Nanobody design against Hymenobacter CsgE

A glutamine on an acid-rich helix, next to a strand bearing leucine and phenylalanine, marks this site on CsgE, a curli production assembly/transport component from Hymenobacter. All structures and binding effects described here are computed, and none has been measured.

Target sequence: MASQRQRAKLGPEASGLVLDQTITKIGHDFYDQFYSRWEAPNGIDDFTVVIGEKPSRGNNAIITVTVNNEQLLEFPLQGKEEIIMDASQQAIEIASNSLQESFNLSQQLERGNKQALETY

Starting nanobody: QVQLVESGGGLVQAGGTLKLSCAASGSISSIRNMAWYRQAPGKQRELVASIANFVSLYYADSVKGRFTISKDNAENTLYLRMNSLKPEDTAVYYCKASAYESDGRYDYWGQGTQVTVSS

Here is the predicted structure of the unmutated complex.
Amino acid sequence: MASQRQRAKLGPEASGLVLDQTITKIGHDFYDQFYSRWEAPNGIDDFTVVIGEKPSRGNNAIITVTVNNEQLLEFPLQGKEEIIMDASQQAIEIASNSLQESFNLSQQLERGNKQALETY
Amino acid sequence: QVQLVESGGGLVQAGGTLKLSCAASGSISSIRNMAWYRQAPGKQRELVASIANFVSLYYADSVKGRFTISKDNAENTLYLRMNSLKPEDTAVYYCKASAYESDGRYDYWGQGTQVTVSS
């Protein structure tokens, strides 16, 4: 039984794009939380993350998260600071995992092509 | 100062069901988000499912409809109920918690529990 601890990195360090296409104050607050804590996976610097918002009735925003033209998330968000903080952290985790998976796949394809050429 | 202990893994036939548990202890009031990750041999660790404090749920496409993440706040235990298991689900499953502490934000990981699905 052992737990491991890692200090989470803070703030943006990557050269990719994180765009704000939100409409409401709730959406802008979500984007600010997302952007301030966003960190691209190591070695991945060519990406676009779009934080968007769909029209909604009532006091909730409908937030979307799109990575490289693929929408990963769409969810209602209440305008409470703790909810926005928790949701933005979860969205960061999901977006970062998506970039890592796409990067891993592209490397596997490049290695397979290179091996085929060398063995021919 | 958060400790995570996974349990409930094992060997199961394809189509079977398992329920994983992750007990959290220590400075648990600082935990905001929890998740299950898995790592198959020769692959990188991947996100399976996550839950935020206010019932914001996420599932990877490969497990959606088959897996259910839940949390018992009274017992500070995260669960993953896995139905219709496939050999592709074979992996070590890890519990993760993200906490906000006075000196920053930290991620905590458990030691993992093995799930093996036989064909």

Numbering is sequential along each chain, not by an antibody scheme. That glutamine is the target's Gln90, initially hydrogen-bonded to the binder's CDR2. Each round makes substitutions in the template, the best binder so far.

Round 1 makes R32N in CDR1, and predicted binding is greatly reduced. The binder's Arg32 lies against the target's Asp86, whereas the variant has no reliable docking. Asparagine probably lacks the reach and positive charge that suit this acidic spot.

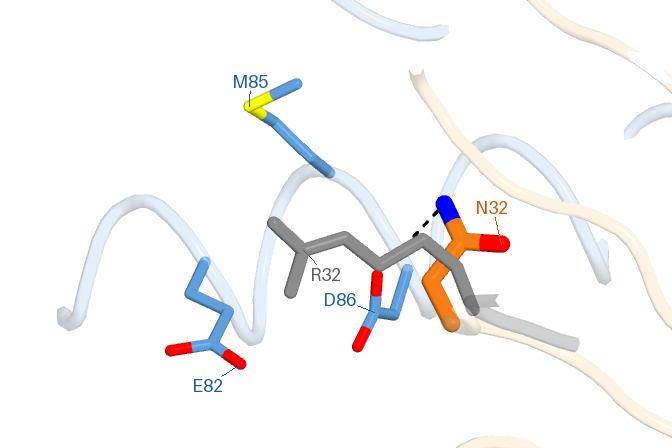
R32N near the target's Glu82, Met85 and Asp86, with the old side chain gray, the new one orange and target residues blue. The close-ups each come from a single predicted structure, whose polar contacts are dashed; the text goes by what most predictions agree on, which may be fewer bonds.

In round 2, I51L in CDR2 leaves predicted binding essentially unchanged. Either isomer only grazes the target's Gln90, and small contact changes elsewhere bring no net benefit. The template stands.

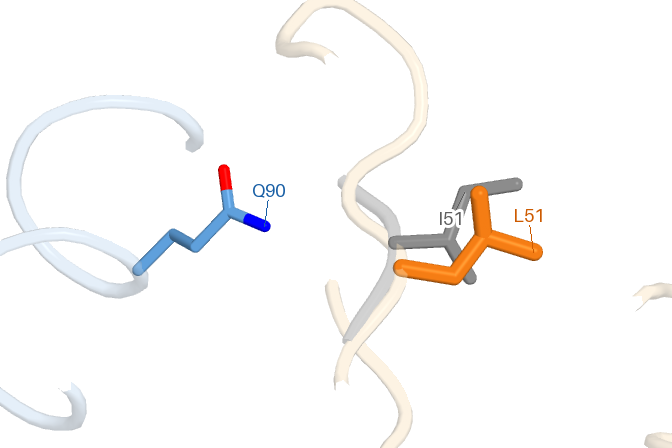
I51L beside the target's Gln90.

Round 3 combines F54L and Y58R in CDR2 with Y108F in CDR3, giving a much poorer predicted binder with no dependable pose. In the template, Phe54 meets the target's Glu82 and Ile83, Tyr58 covers its Leu73 and Ile94, and Tyr108 has no lasting contact. Arginine may suit that hydrophobic pair badly, though its effect is not isolated.

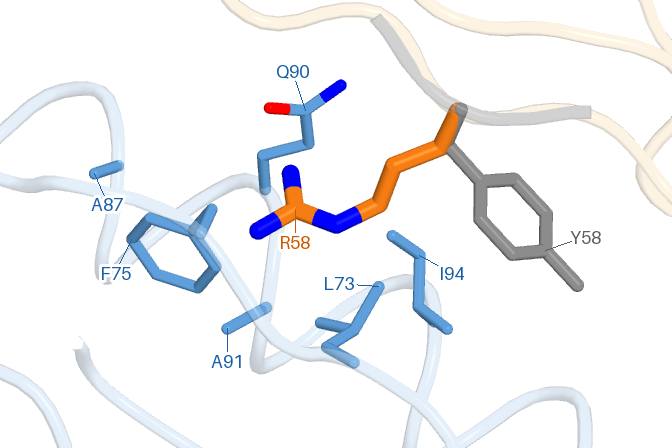
Y58R laid onto the template's pose, near the target's Leu73, Phe75 and Ile94.

The CDR2 pair A52Y and Y58T, in round 4, is strongly disfavored by the calculation, which finds no settled complex. The binder's Ala52 sits against the target's Asp86 and Gln90, where tyrosine may not fit, and threonine probably cannot span Leu73 and Ile94 as Tyr58 does.

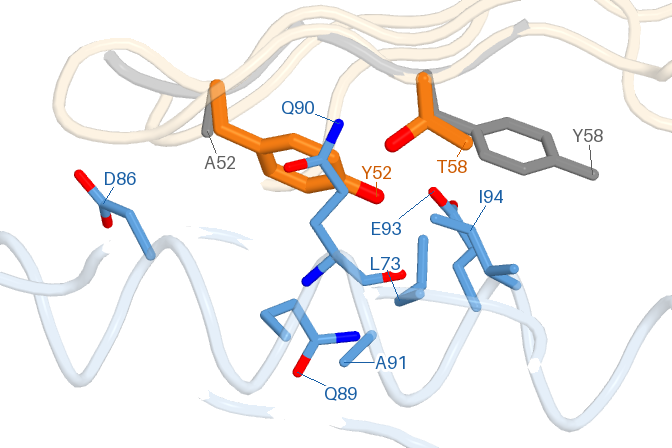
A52Y and Y58T laid onto the template's pose, near the target's Leu73, Asp86, Gln90 and Ile94.

With N33S in CDR1 and R105F in CDR3, computed binding goes up in round 5. The binder's Arg105 touched only the target's Gln89, while phenylalanine, in a shifted pose, also reaches Arg37 and Met85. Ser33 gives up asparagine's contact with Gln89 and its hydrogen bond to the Asp86 backbone. A ring resting on methionine and an arginine's flank plausibly outweighs that loss, but the substitutions are not tested apart. Both enter the template.

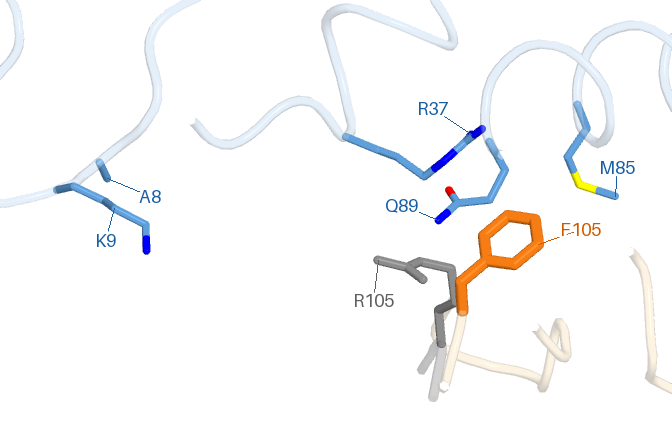
R105F among the target's Arg37, Met85 and Gln89.

Round 6 introduces N53D and S56E in CDR2, and predicted binding falls sharply, with no trustworthy pose. The binder's Asn53 skims the target's Asp86, and Ser56 bonds to Gln90 through its backbone. Added negative charge may be repelled by the acidic helix.

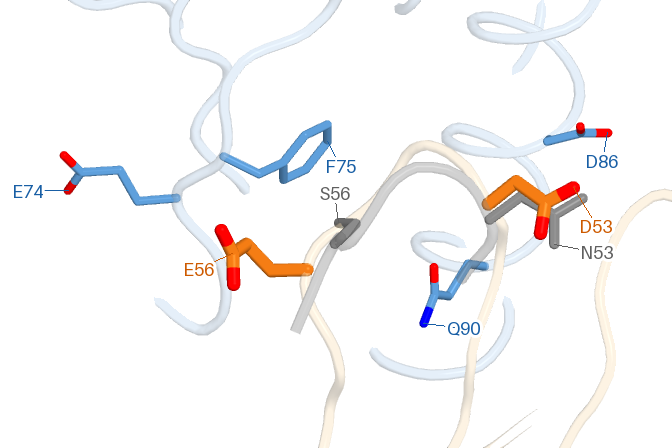
S56E and N53D near the target's Phe75, Asp86 and Gln90.

Round 7 pairs S56I in CDR2 with S98T in CDR3 and yields a better predicted binder. The pose shifts, and Ile56 keeps the backbone hydrogen bond to the target's Gln90 while nestling against that residue, Leu73, Phe75 and Ala87. Thr98, like serine, only brushes Gln89. Filling the hydrophobic patch between strand and helix is the likelier explanation, though not an isolated one. Both are carried forward.

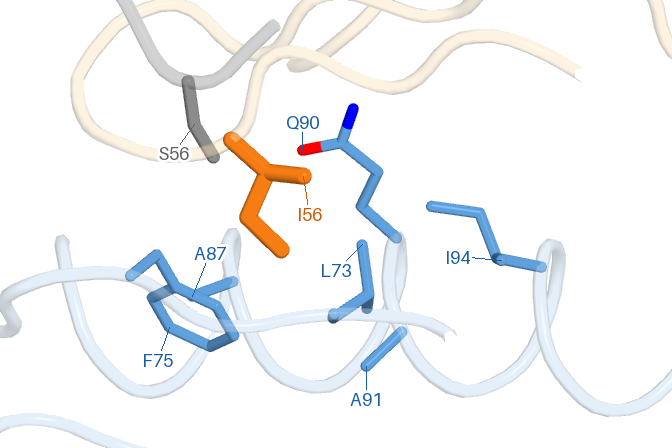
S56I among the target's Leu73, Phe75, Ala87 and Gln90.

In round 8, R32Y, Y100L and D107E are predicted to impair binding severely, and no convincing complex forms. The template's Arg32 now makes a salt bridge with the target's Asp86, which tyrosine cannot supply. In CDR3, Tyr100 rests on the target's Met85 and Asp107 has no steady partner. Round 1 makes the lost arginine the main suspect.

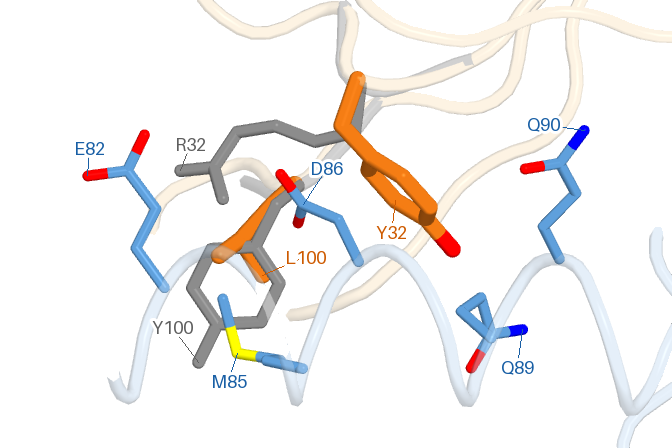
R32Y and Y100L laid onto the template's pose, near the target's Glu82, Met85 and Asp86.

L57I in CDR2, alone in round 9, is favored by the calculation and joins the template. Neither side chain holds a contact with the target, so the contacts do not explain the gain.

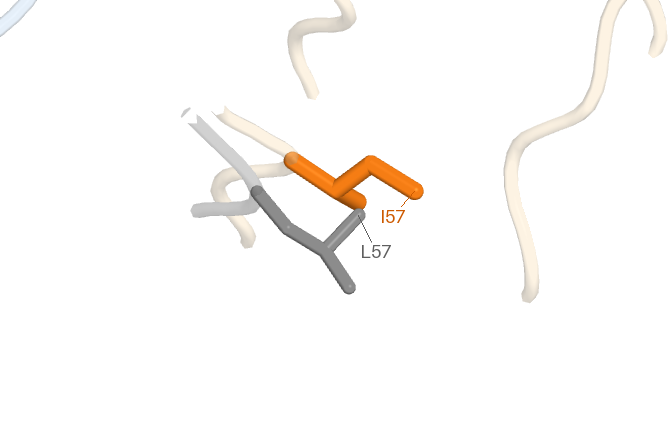
L57I, with no target residue close enough to draw.

Round 10 tries I56F, Y100V and Y108I, and predicted binding is about the same. Phe56 retains the target's Phe75 and Gln90, exchanging Ala87 for Leu73 and Ile94. Val100 loses Met85, and Ile108 loses tyrosine's hydrogen bond and packing with the target's Arg5. The patch seems to accept a ring, although gains and losses may cancel. The template is kept.

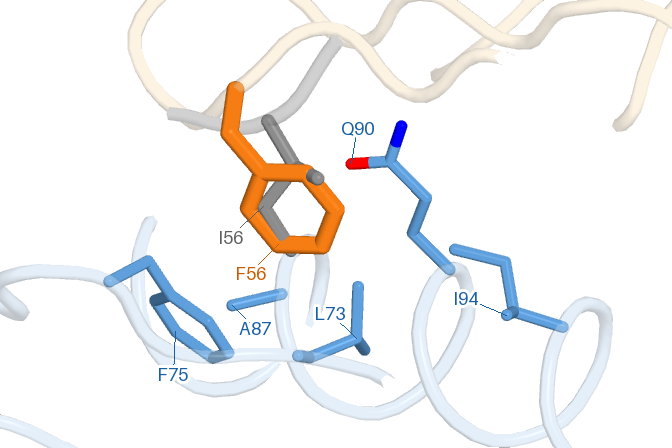
I56F among the target's Leu73, Phe75, Gln90 and Ile94.

I28V in CDR1 makes no appreciable difference to computed binding in round 11 and is not adopted. Neither residue engages the target steadily.

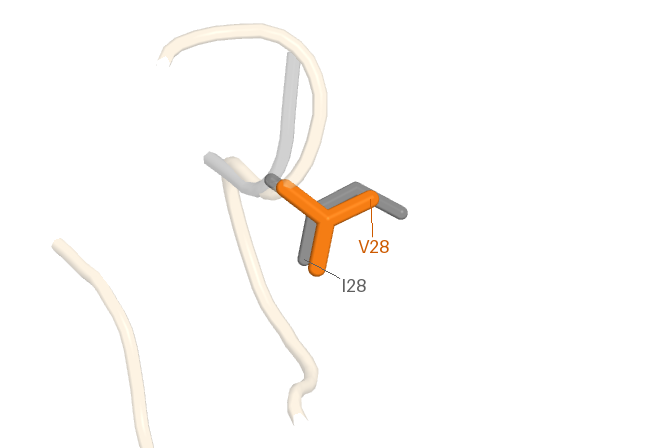
I28V, with no target residue near enough to show.

Round 12 brings I51T, Y58W and F105D, and computed binding goes down. Thr51 still grazes the target's Gln90, and Trp58 still meets Ile94. Asp105 gains a salt bridge to the target's Arg37 but loses phenylalanine's packing and a backbone hydrogen bond to Ala8. The binder's Tyr100 also leaves Met85, and Arg32 approaches the like-charged Arg37. The ion pair seems a poor exchange for the ring.

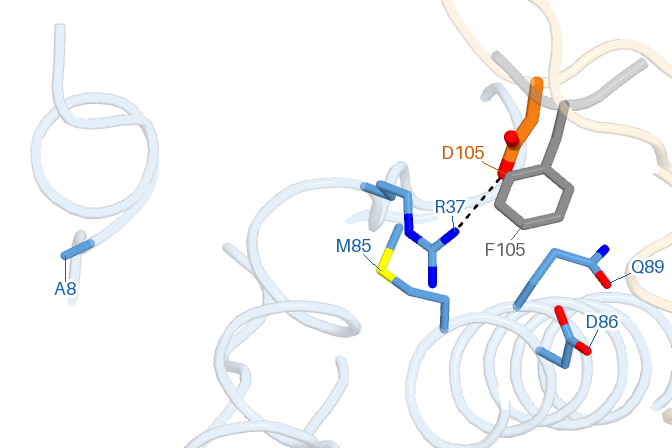
F105D near the target's Arg37, Met85 and Gln89.

T98K and D107Y, both in CDR3, make a far poorer predicted binder in round 13. Lys98 hydrogen-bonds to the target's Gln89, which threonine only brushed, and Tyr107 bonds to Glu39 in place of aspartate's backbone pairing with Gln6. Losing that pairing may matter, but the contacts hardly explain so large a drop.

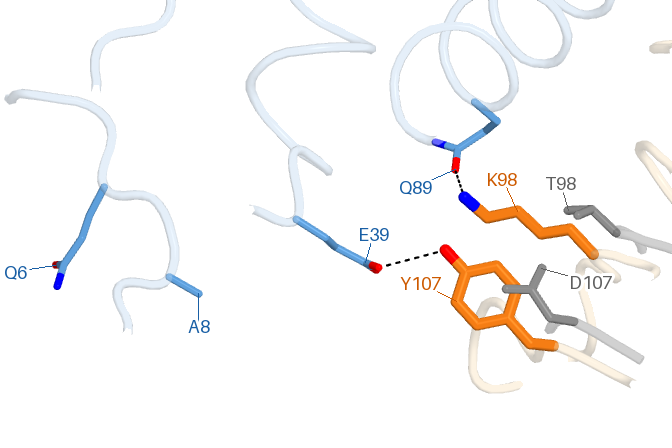
D107Y and T98K near the target's Gln6, Glu39 and Gln89.

Round 14 changes CDR3 through T98Y, Y106S and D107S, and predicted binding is reduced. Tyr98 reaches the target's Glu93, but the serines abandon its N-terminal segment, where Tyr106 lay along Arg5 and Arg7, hydrogen-bonding to the latter, and Asp107 paired with Gln6. Those losses probably outweigh the new contact.

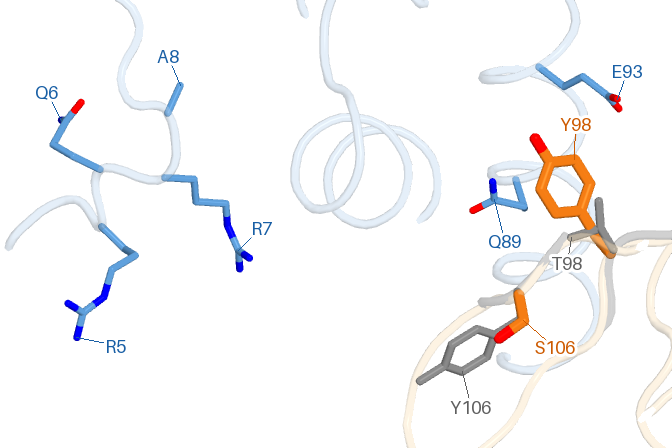
Y106S and T98Y near the target's Arg5, Arg7, Gln89 and Glu93.

In round 15, S50N, I56R and Y106F are heavily disfavored by the calculation. In CDR2, Asn50 keeps serine's hydrogen bond to the target's Gln90 and adds one to Glu93. Arg56 retains Phe75 and Gln90 but loses Ala87, and Phe106 lets go of Arg5 and Arg7. Charge in the hydrophobic patch and the missing tyrosine hydroxyl are both plausible costs.

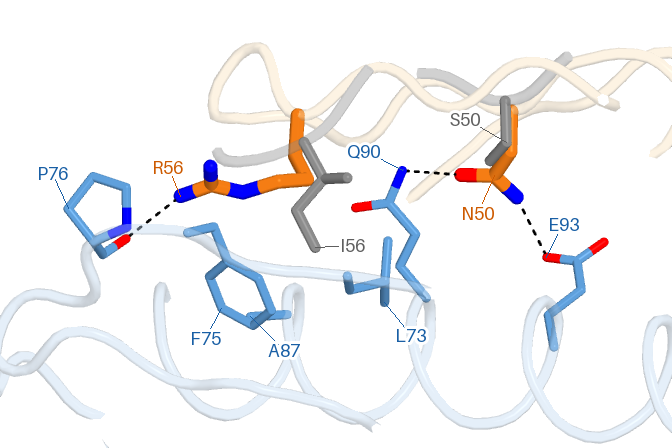
I56R and S50N near the target's Phe75, Ala87, Gln90 and Glu93.

Round 16 makes A52G, V55I and G104R, which together are predicted to improve binding and become the template. In CDR2, Ile55 settles against the target's Phe75 and Pro76, which valine only skimmed, and Gly52 grazes Gln90 as alanine did. Binder position 104, in CDR3, has no stable contact either way, while Ser33 now touches Gln90. Closer packing may help, but no single substitution can be credited.

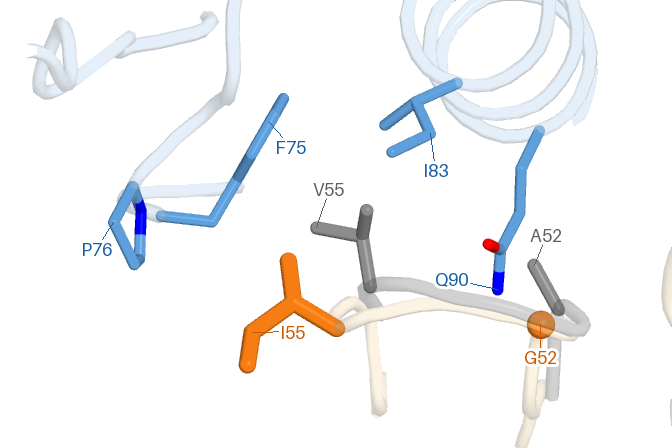
V55I and A52G near the target's Phe75, Pro76 and Gln90.

With F54E and I55V in round 17, predicted binding is roughly unchanged, so the template stays. Glu54 meets the target's Ile83 as phenylalanine did, and Val55 holds Phe75 and Pro76. This cautions against attributing the previous gain to isoleucine alone.

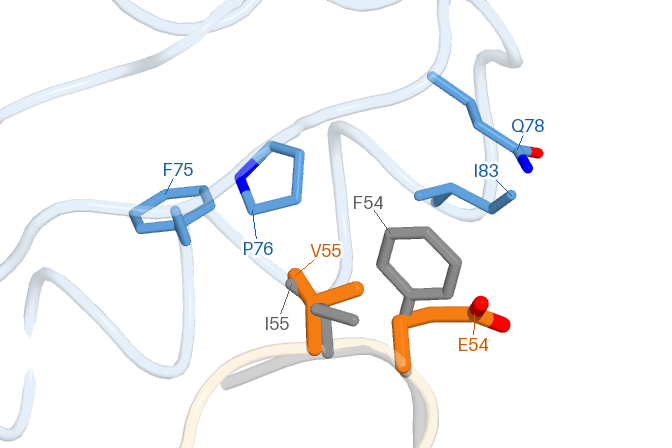
I55V and F54E near the target's Phe75, Pro76 and Ile83.

The best design is that of round 16, a far better predicted binder than the start, with a confidently modelled interface. It carries N33S, A52G, V55I, S56I, L57I, S98T, G104R and R105F.

Final nanobody: QVQLVESGGGLVQAGGTLKLSCAASGSISSIRSMAWYRQAPGKQRELVASIGNFIIIYYADSVKGRFTISKDNAENTLYLRMNSLKPEDTAVYYCKATAYESDRFYDYWGQGTQVTVSS

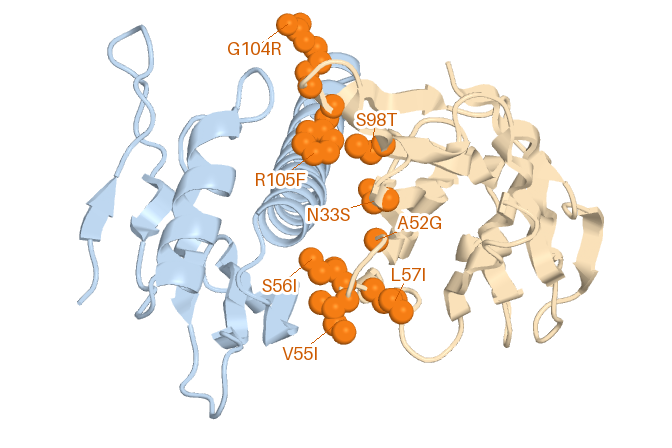
The final complex, with the target pale blue, the binder pale orange and side chains that differ from the start as orange spheres.

The predictions favor a binder that pairs with the helix's polar groups and covers the hydrophobic surface beside them. Arg32, facing the target's Asp86, has the clearest support. The binder's Ser50 and the backbone at 56 hydrogen-bond to Gln90. Lys96 and Tyr37 meet the target's Glu93, and Leu47 meets Ile94 and Asn97, though these positions are never varied.

For packing, the predictions favor isoleucine or phenylalanine at binder position 56 and isoleucine or valine at 55, both against the target's Phe75. They also favor Tyr58 over Leu73 and Ile94, and Phe105 over Arg37, Met85 and Gln89. Position 52 does well when small, and 57 prefers isoleucine to leucine for reasons unseen.

The changes to avoid are removing the binder's Arg32 and, on evidence from combined substitutions only, placing charge at 56 or 105, enlarging 52 or 98, or replacing Tyr58, Tyr106 or Asp107. Extra hydrogen bonds or salt bridges do not rescue predicted binding in the variants that give up packing or backbone pairing.